# Editing a nanobody against pathogenesis-related protein 1-like

The target was the basic form of pathogenesis-related protein 1-like, from rosids.

Target sequence: MGYSSKTFLFLCLVGLTLAHVSLAESSDVQDFLDAHNAARAEVGVGPISWNKTLEAYAQNYANQRRDCVLEHSNGPYSENICSGWSGFTALEAVKMFVDEKQFYDYKSNKCVKDECRHYTQVIWKDTTSLGCAKVRCHSGGIFVTCNYSPPGNNDGERPY

Starting nanobody, numbered sequentially rather than by an antibody scheme: QVQLVESGGGPVEAGGSLRLSCAASGRTLSSYALAWFRQAPGKEREFLSVLRWSSGSTSIADSVKGRFTMSRDPAKITVYLQMNGLKPEDTAVYYCAAIRVMALQGGRLRGGEYDWGQGTQVTVSS

In silico complex, binder last:
Amino acid sequence: MGYSSKTFLFLCLVGLTLAHVSLAESSDVQDFLDAHNAARAEVGVGPISWNKTLEAYAQNYANQRRDCVLEHSNGPYSENICSGWSGFTALEAVKMFVDEKQFYDYKSNKCVKDECRHYTQVIWKDTTSLGCAKVRCHSGGIFVTCNYSPPGNNDGERPY
Amino acid sequence: QVQLVESGGGPVEAGGSLRLSCAASGRTLSSYALAWFRQAPGKEREFLSVLRWSSGSTSIADSVKGRFTMSRDPAKITVYLQMNGLKPEDTAVYYCAAIRVMALQGGRLRGGEYDWGQGTQVTVSS
Repeated sequence: MGYSSKTFLFLCLVGLTLAHVSLAESSDVQDFLDAHNAARAEVGVGPISWNKTLEAYAQNYANQRRDCVLEHSNGPYSENICSGWSGFTALEAVKMFVDEKQFYDYKSNKCVKDECRHYTQVIWKDTTSLGCAKVRCHSGGIFVTCNYSPPGNNDGERPY
Repeated sequence: QVQLVESGGGPVEAGGSLRLSCAASGRTLSSYALAWFRQAPGKEREFLSVLRWSSGSTSIADSVKGRFTMSRDPAKITVYLQMNGLKPEDTAVYYCAAIRVMALQGGRLRGGEYDWGQGTQVTVSS
């Protein structure tokens, strides 16, 4: 009774832990997702999901940007782009976007004192899909693009 | 444009220390990094260090790691380069630079262009 119940629970936990460790724990995908979803949870909006179509779009565009030039792709998705130096991580990239929350005034729905629209896209309630990529540039820097669907930051609309 | 004014250069003896300052103005820096470069006579401009303004996070070139450190004072909107154990080969004009590290939303501004200060001379005597 007790021995069999503990053995069953242990096997289920081990199975779940192994699958979790093998797939998600240290990947850039999970880091991008977790950082987005932490910011979204802070303001009470639902989580965003990874989307392979957006990921492929982001990767294809990032491959064109090995010059590290911060230029938008001008495609059908909303897009947050940043760069950093050797060792720049997915977590650092999303933190740069989310740190703009200090400039977002919820009551007026406006950016005050500086840019805030990278942050408002991260927490955009009606955006459901995320795909990001990062590449090493020829200079040794890192280019990061994140793409969002449906697009956020629509004029006259509120992120939440 | 970010305006940058370097100061703190001058003559120094080998083994000595200097602290360079770079005061920034003209824009809010939240989407910028500030960097130090140097250019010795007859050589190309060399990257030394960079600081992301929003976080204060820094990176430093291997060639000066352990001797140079970068920091900021948010209240004065100023970054510093602390240079220790100076050698004659550190003689150069030292430049502060600013670069946007995020693409603007709703615009077509390109990153990748530095706004440069005028430079400050450091001369290390043997």

All structures and effects on binding were computed, and none was tested experimentally.

## V50F/G111Y

In the starting nanobody, the initial template, V50 of CDR2 rested against target W85, while G111 of CDR3 grazed target V69 and L70. The predicted outcome of making both aromatic was a loss of affinity. The candidate could not be placed reliably on the target. Either ring may have been too bulky.

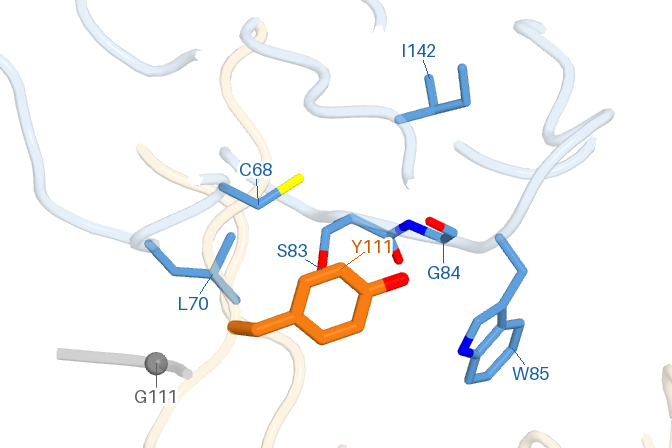
G111Y laid onto the template's pose, with the old residue gray, the new one orange and target residues, including L70, S83 and W85, blue. Only one of the repeated predictions is pictured each time, with dashes for its possible hydrogen bonds; a bond that most other predictions lack is treated as absent in the text.

## V101Y/L104R

In CDR3, V101 formed a backbone-to-backbone hydrogen bond with target S83 and touched target M96. Binder L104 bonded through its backbone to target H72 and lay against target E115. All told, V101Y/L104R was predicted to bind more weakly. No dependable pose emerged, so crowding by tyrosine could not be distinguished from an effect of arginine.

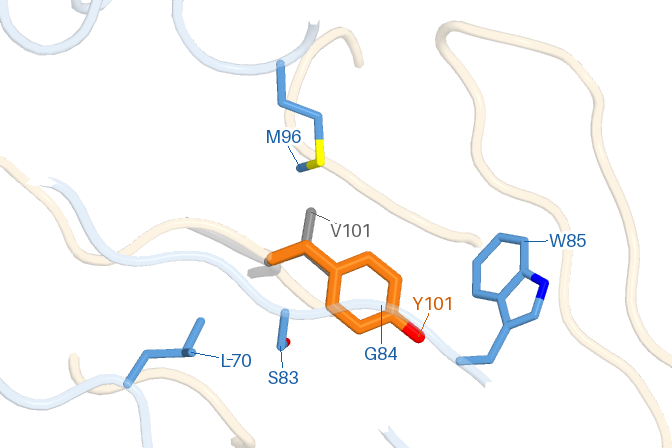
V101Y with target L70, S83, G84, W85 and M96.

## A103P

A103 of CDR3 nestled among target L70, H72 and I81, its backbone hydrogen-bonded to target I81 and H118. With A103P applied, modelled binding went down, and the binding geometry became uncertain. Proline lacks an amide hydrogen and restricts the backbone, so it plausibly disrupted the pairing with target I81.

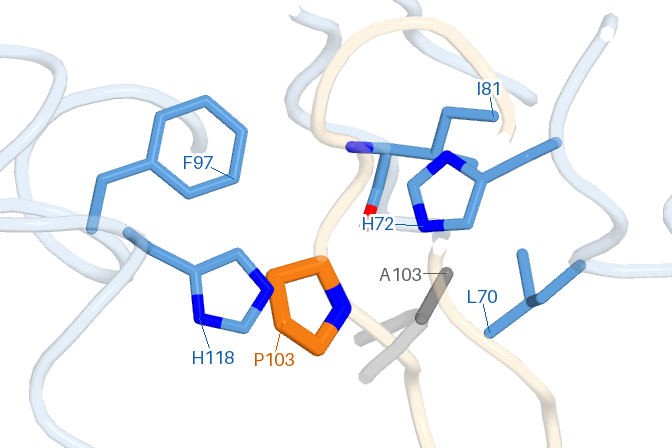
A103P laid onto the template's pose, among target L70, H72, I81, F97 and H118.

## R110Y

R110 of CDR3 had no persistent contact with the target. Versus the template, R110Y was predicted to bind worse. The candidate had no convincing pose, and the contacts did not explain the loss.

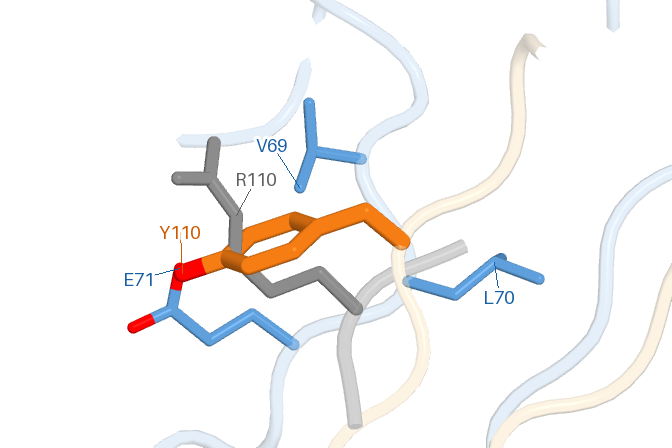
R110Y with target V69, L70 and E71.

## T28D/G111P

T28 of CDR1 hydrogen-bonded to the backbone of target K113 and touched target D114, while binder G111 brushed target V69 and L70. Predicted outcome for T28D/G111P: lower affinity. The complex was too uncertain to yield contacts. Aspartate may have been repelled by target D114, or proline may have strained CDR3.

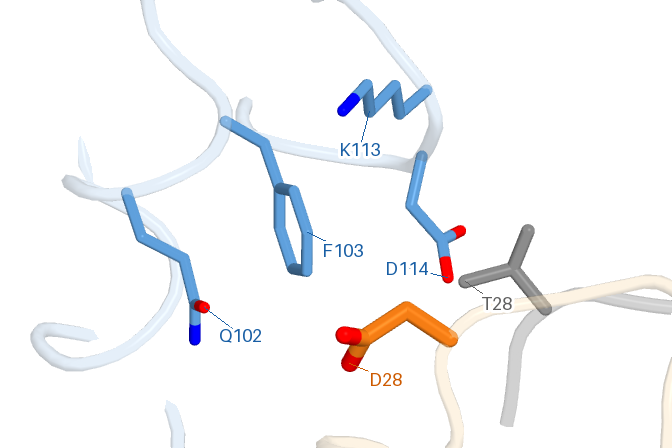
T28D with target Q102, F103, K113 and D114.

## V101L

This edit lengthened binder V101, which paired with the backbone of target S83 and touched target M96. Overall, the candidate was predicted to bind more strongly, and it became the template.

Leucine kept both contacts and also reached target W85, probably burying more nonpolar surface. Elsewhere, binder T28 gained contact with target F103, while binder S30 lost its hydrogen bond to target D114.

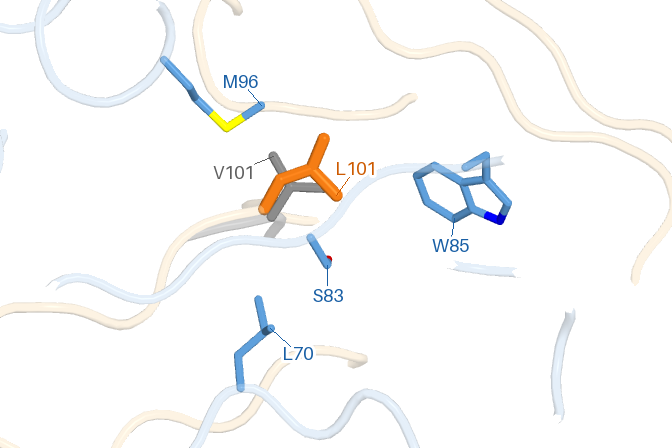
V101L with target L70, S83, W85 and M96.

## A103G

Binder A103 sat against target L70, H72 and I81 with only a methyl group for a side chain. When A103G removed that group, computed binding fell, and no reliable pose remained. Glycine can still make backbone hydrogen bonds, so lost packing or added flexibility seemed the likelier cause.

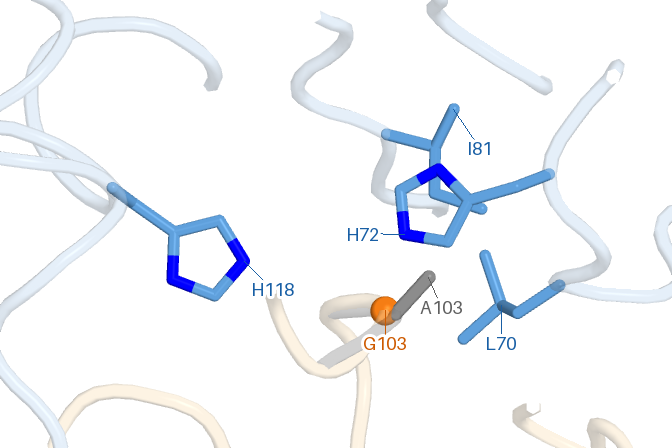
A103G with target L70, H72, I81 and H118.

## A103Y/R110Y

Tyrosines replaced binder A103, lodged against target L70, H72 and I81, and binder R110, which now skimmed target V69, L70 and E71. Against the template, this candidate was predicted to bind far worse. It could not be positioned with confidence. A ring probably did not fit alanine's niche, although R110Y had already been unfavorable alone and may have contributed.

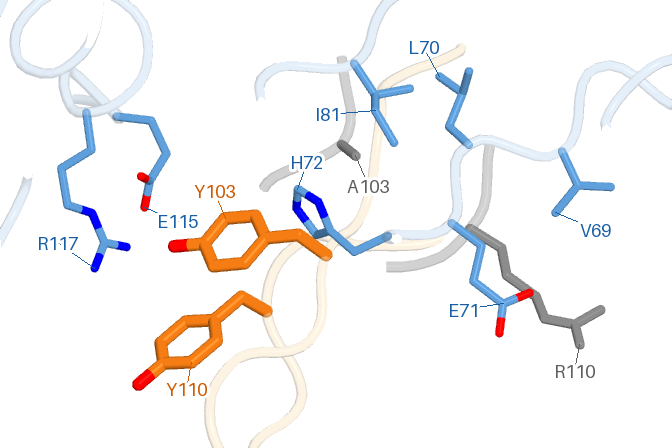
A103Y/R110Y laid onto the template's pose, with target residues including L70, E71, H72 and I81.

## L109Q

L109 of CDR3 made only glancing contact with target L70 and E71. The predicted outcome of L109Q was a gain of affinity, and the edit joined V101L in the template.

Glutamine lightly touched target H72. Binder S31 gained contact with target M96, and binder R108 lost a salt bridge to target E71. A polar residue may have suited this peripheral position, but the contacts offered no clear explanation.

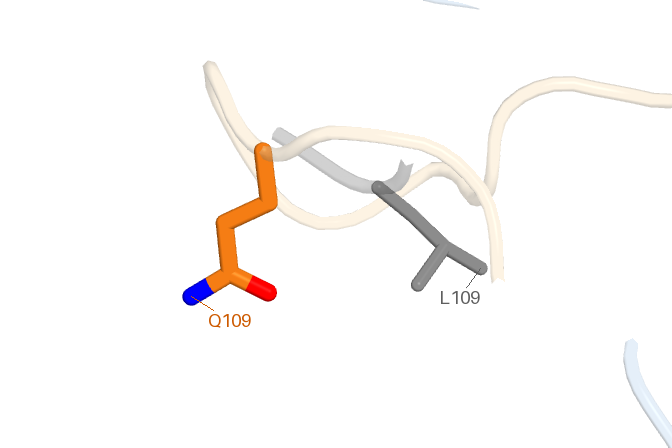
L109Q with the old binder laid onto the new pose and no target residue near enough to draw.

## S30F/R52M

S30 of CDR1 now only grazed target Q102. R52 of CDR2 lay against target W85 and F88 and formed a salt bridge with target E92. Taken together, S30F/R52M was predicted to bind more strongly, and both edits were carried forward.

Binder F30 spread across the target's helical residues M96, D99, E100 and F103, while binder M52 met target G84, W85 and F88. The salt bridge disappeared, as did one between binder R100 and target D114, and binder S57 and S59 lost their respective hydrogen bond and packing with target W85. Broader nonpolar packing apparently outweighed these losses, though neither edit could be credited alone.

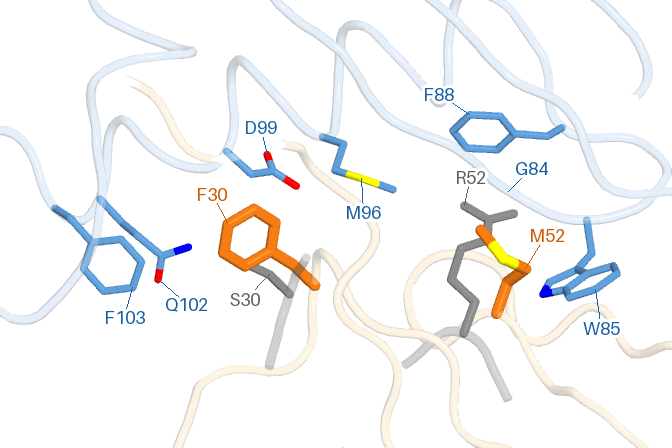
S30F/R52M with target residues including W85, F88, M96, D99 and F103.

## R27Y

R27 of CDR1 formed a salt bridge with target D114. With R27Y applied, expected binding went down. Tyrosine found no lasting contact, although binder R100 regained its bridge to target D114. A neutral ring was presumably a poorer partner for this acidic site.

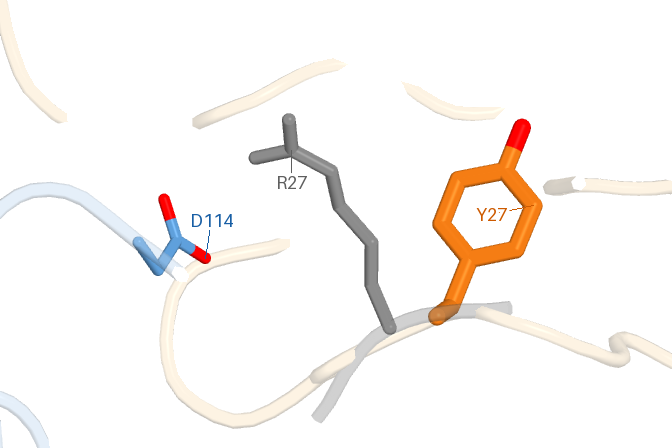
R27Y with target D114.

## M102G

M102 of CDR3 was surrounded by target C82, M96, F97, E100 and H118. Compared with the template, M102G was predicted to bind far worse, and it gave no trustworthy pose. Removing the long, flexible side chain probably emptied a largely hydrophobic pocket and loosened the loop.

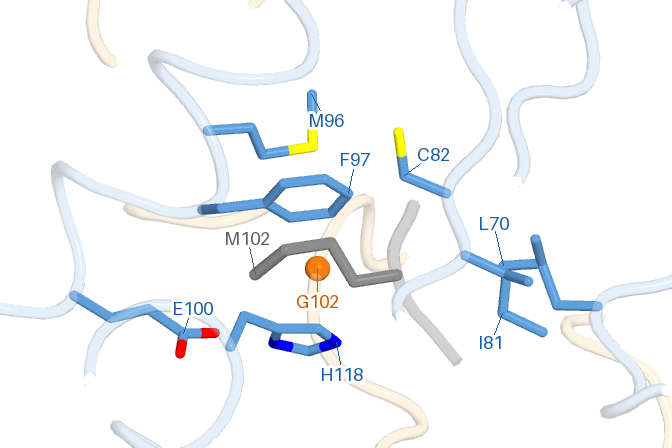
M102G with target residues including C82, M96, F97, E100 and H118.

## F30S/L101P

Binder F30 covered target M96, D99, E100 and F103. Binder L101 touched target S83 and M96 and paired with the backbone of the former. Predicted outcome for F30S/L101P: a large loss of affinity. No well-defined complex emerged. Serine gave up the aromatic surface and proline could have broken the backbone pairing, but their shares were unresolved.

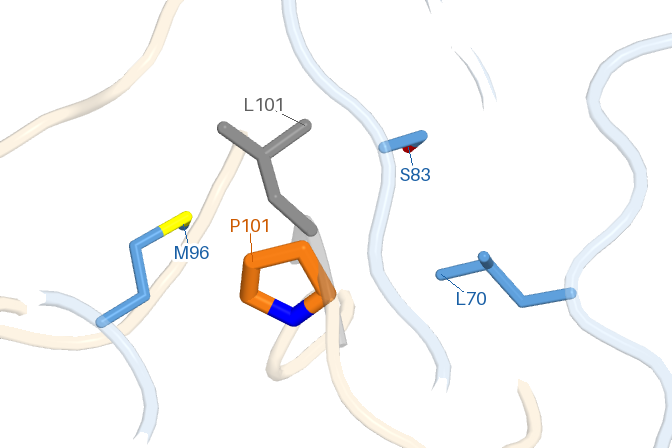
L101P with target L70, S83 and M96.

## L101F

Here a ring replaced binder L101, which leaned on target S83 and M96. All told, L101F was predicted to bind more weakly.

Phenylalanine kept the backbone bond to target S83 and the contact with target M96, but no longer packed against the serine. Binder M52 traded target G84 for M96, which binder S31 released. Binder T28 gained a hydrogen bond to target D114, and binder S59 met target W85. These mixed changes left the cause unclear, though a rigid ring may have fitted less well than a branched aliphatic chain.

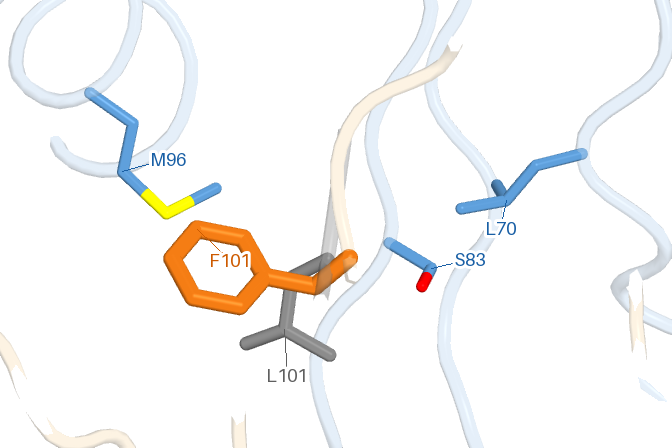
L101F with target L70, S83 and M96.

## S31A/A103S

S31 of CDR1 touched target M96, and binder A103 occupied its niche by target L70, H72 and I81. When S31A/A103S was applied, modelled binding declined.

Binder A31 still touched target M96. Binder S103 kept the backbone bonds and added hydrogen bonds to target H72 and H118, but lost target L70. Binder I99 reached target W85, while binder Q105 lost its bond to the target E79 backbone and its packing against target H118. Burying a hydroxyl may have cost more than the new bonds repaid, although S31A could also have contributed.

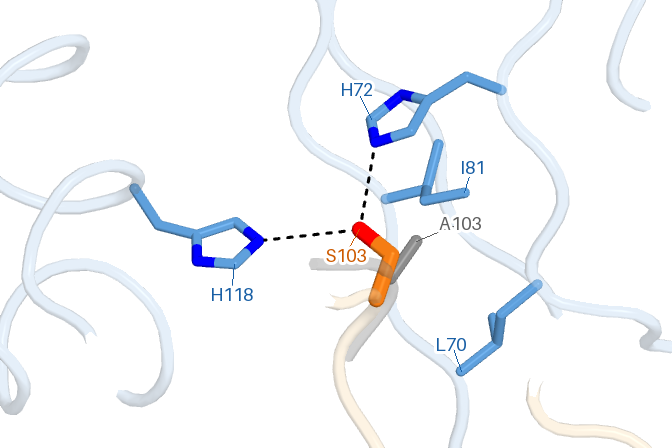
A103S with target L70, H72, I81 and H118.

## L101V/R108I

This candidate restored valine at binder L101, which touched target S83 and M96, and put isoleucine at CDR3 residue R108, which by now had no stable target contact. Versus the template, L101V/R108I was predicted to bind better, and both edits were kept.

Valine retained the backbone bond to target S83 and touched target W85 and M96, while isoleucine found no steady partner. Binder T28 and Q105 gained hydrogen bonds to target D114 and H72, respectively, and binder M52 exchanged target F88 for M96. Binder R27 lost its salt bridge, and binder S31 its packing. Because leucine had earlier outperformed valine, the gain may have come from R108I or from the altered surroundings of position 101.

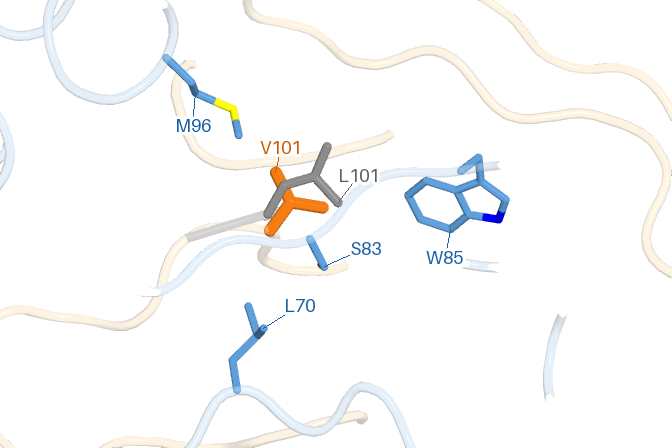
L101V with target L70, S83, W85 and M96.

## S59G

S59 of CDR2 made faint contact with target W85. With S59G in place, predicted binding went down.

Glycine still brushed that tryptophan, but binder A33 and V101 no longer packed against it. Binder Q105 lost its bond to target H72, although binder M102 gained contact with target C82. Added flexibility may have unsettled the residues around the tryptophan.

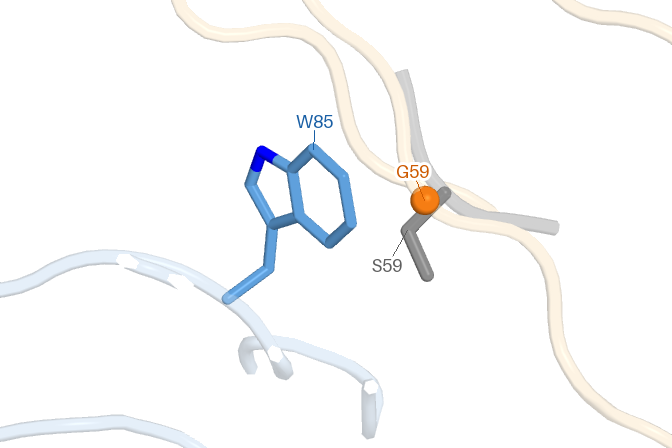
S59G with target W85.

## The resulting design

The best design was the L101V/R108I candidate, which differed from the start by S30F/R52M/R108I/L109Q. It was predicted to bind far better than the starting nanobody, with a confidently modelled interface.

Final sequence: QVQLVESGGGPVEAGGSLRLSCAASGRTLFSYALAWFRQAPGKEREFLSVLMWSSGSTSIADSVKGRFTMSRDPAKITVYLQMNGLKPEDTAVYYCAAIRVMALQGGIQRGGEYDWGQGTQVTVSS

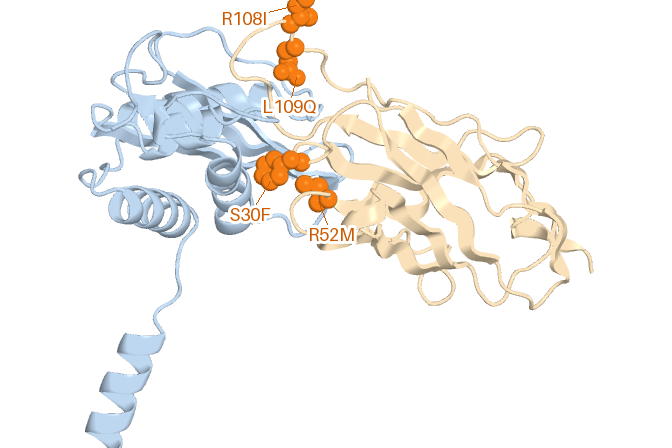
The final complex, with the target pale blue, the binder pale orange and side chains that differ from the start as orange spheres.

## What this target wants from a binder

The predictions favored an interface carried by binder residues 101 to 105, whose backbone paired with target strand residues I81 and S83. Position 101 suited valine or leucine, depending on context. Position 102 called for a long nonpolar side chain, methionine here, reaching target M96, F97 and H118. At 103, alanine outperformed every candidate that replaced it. Binder L104 lay against target E115, and binder Q105, never edited, supplied hydrogen bonds to target H72, E79 and N80.

Around this core, the models favored aromatic F30 on the target's helical surface together with nonpolar M52, which joined binder A33, V50 and V101 around target W85. At the rim, they preferred polar Q109, which ultimately bonded to the target L70 backbone, and retained binder T28 beside target D114.

The predictions argued against glycine at binder positions 59, 102 and 103, proline in the paired backbone, and aromatic replacements at 27, 101 and 110. Bulk at 50, 103 or 111, serine at 103 and aspartate at 28 were also suspect, though each was tried only alongside another edit.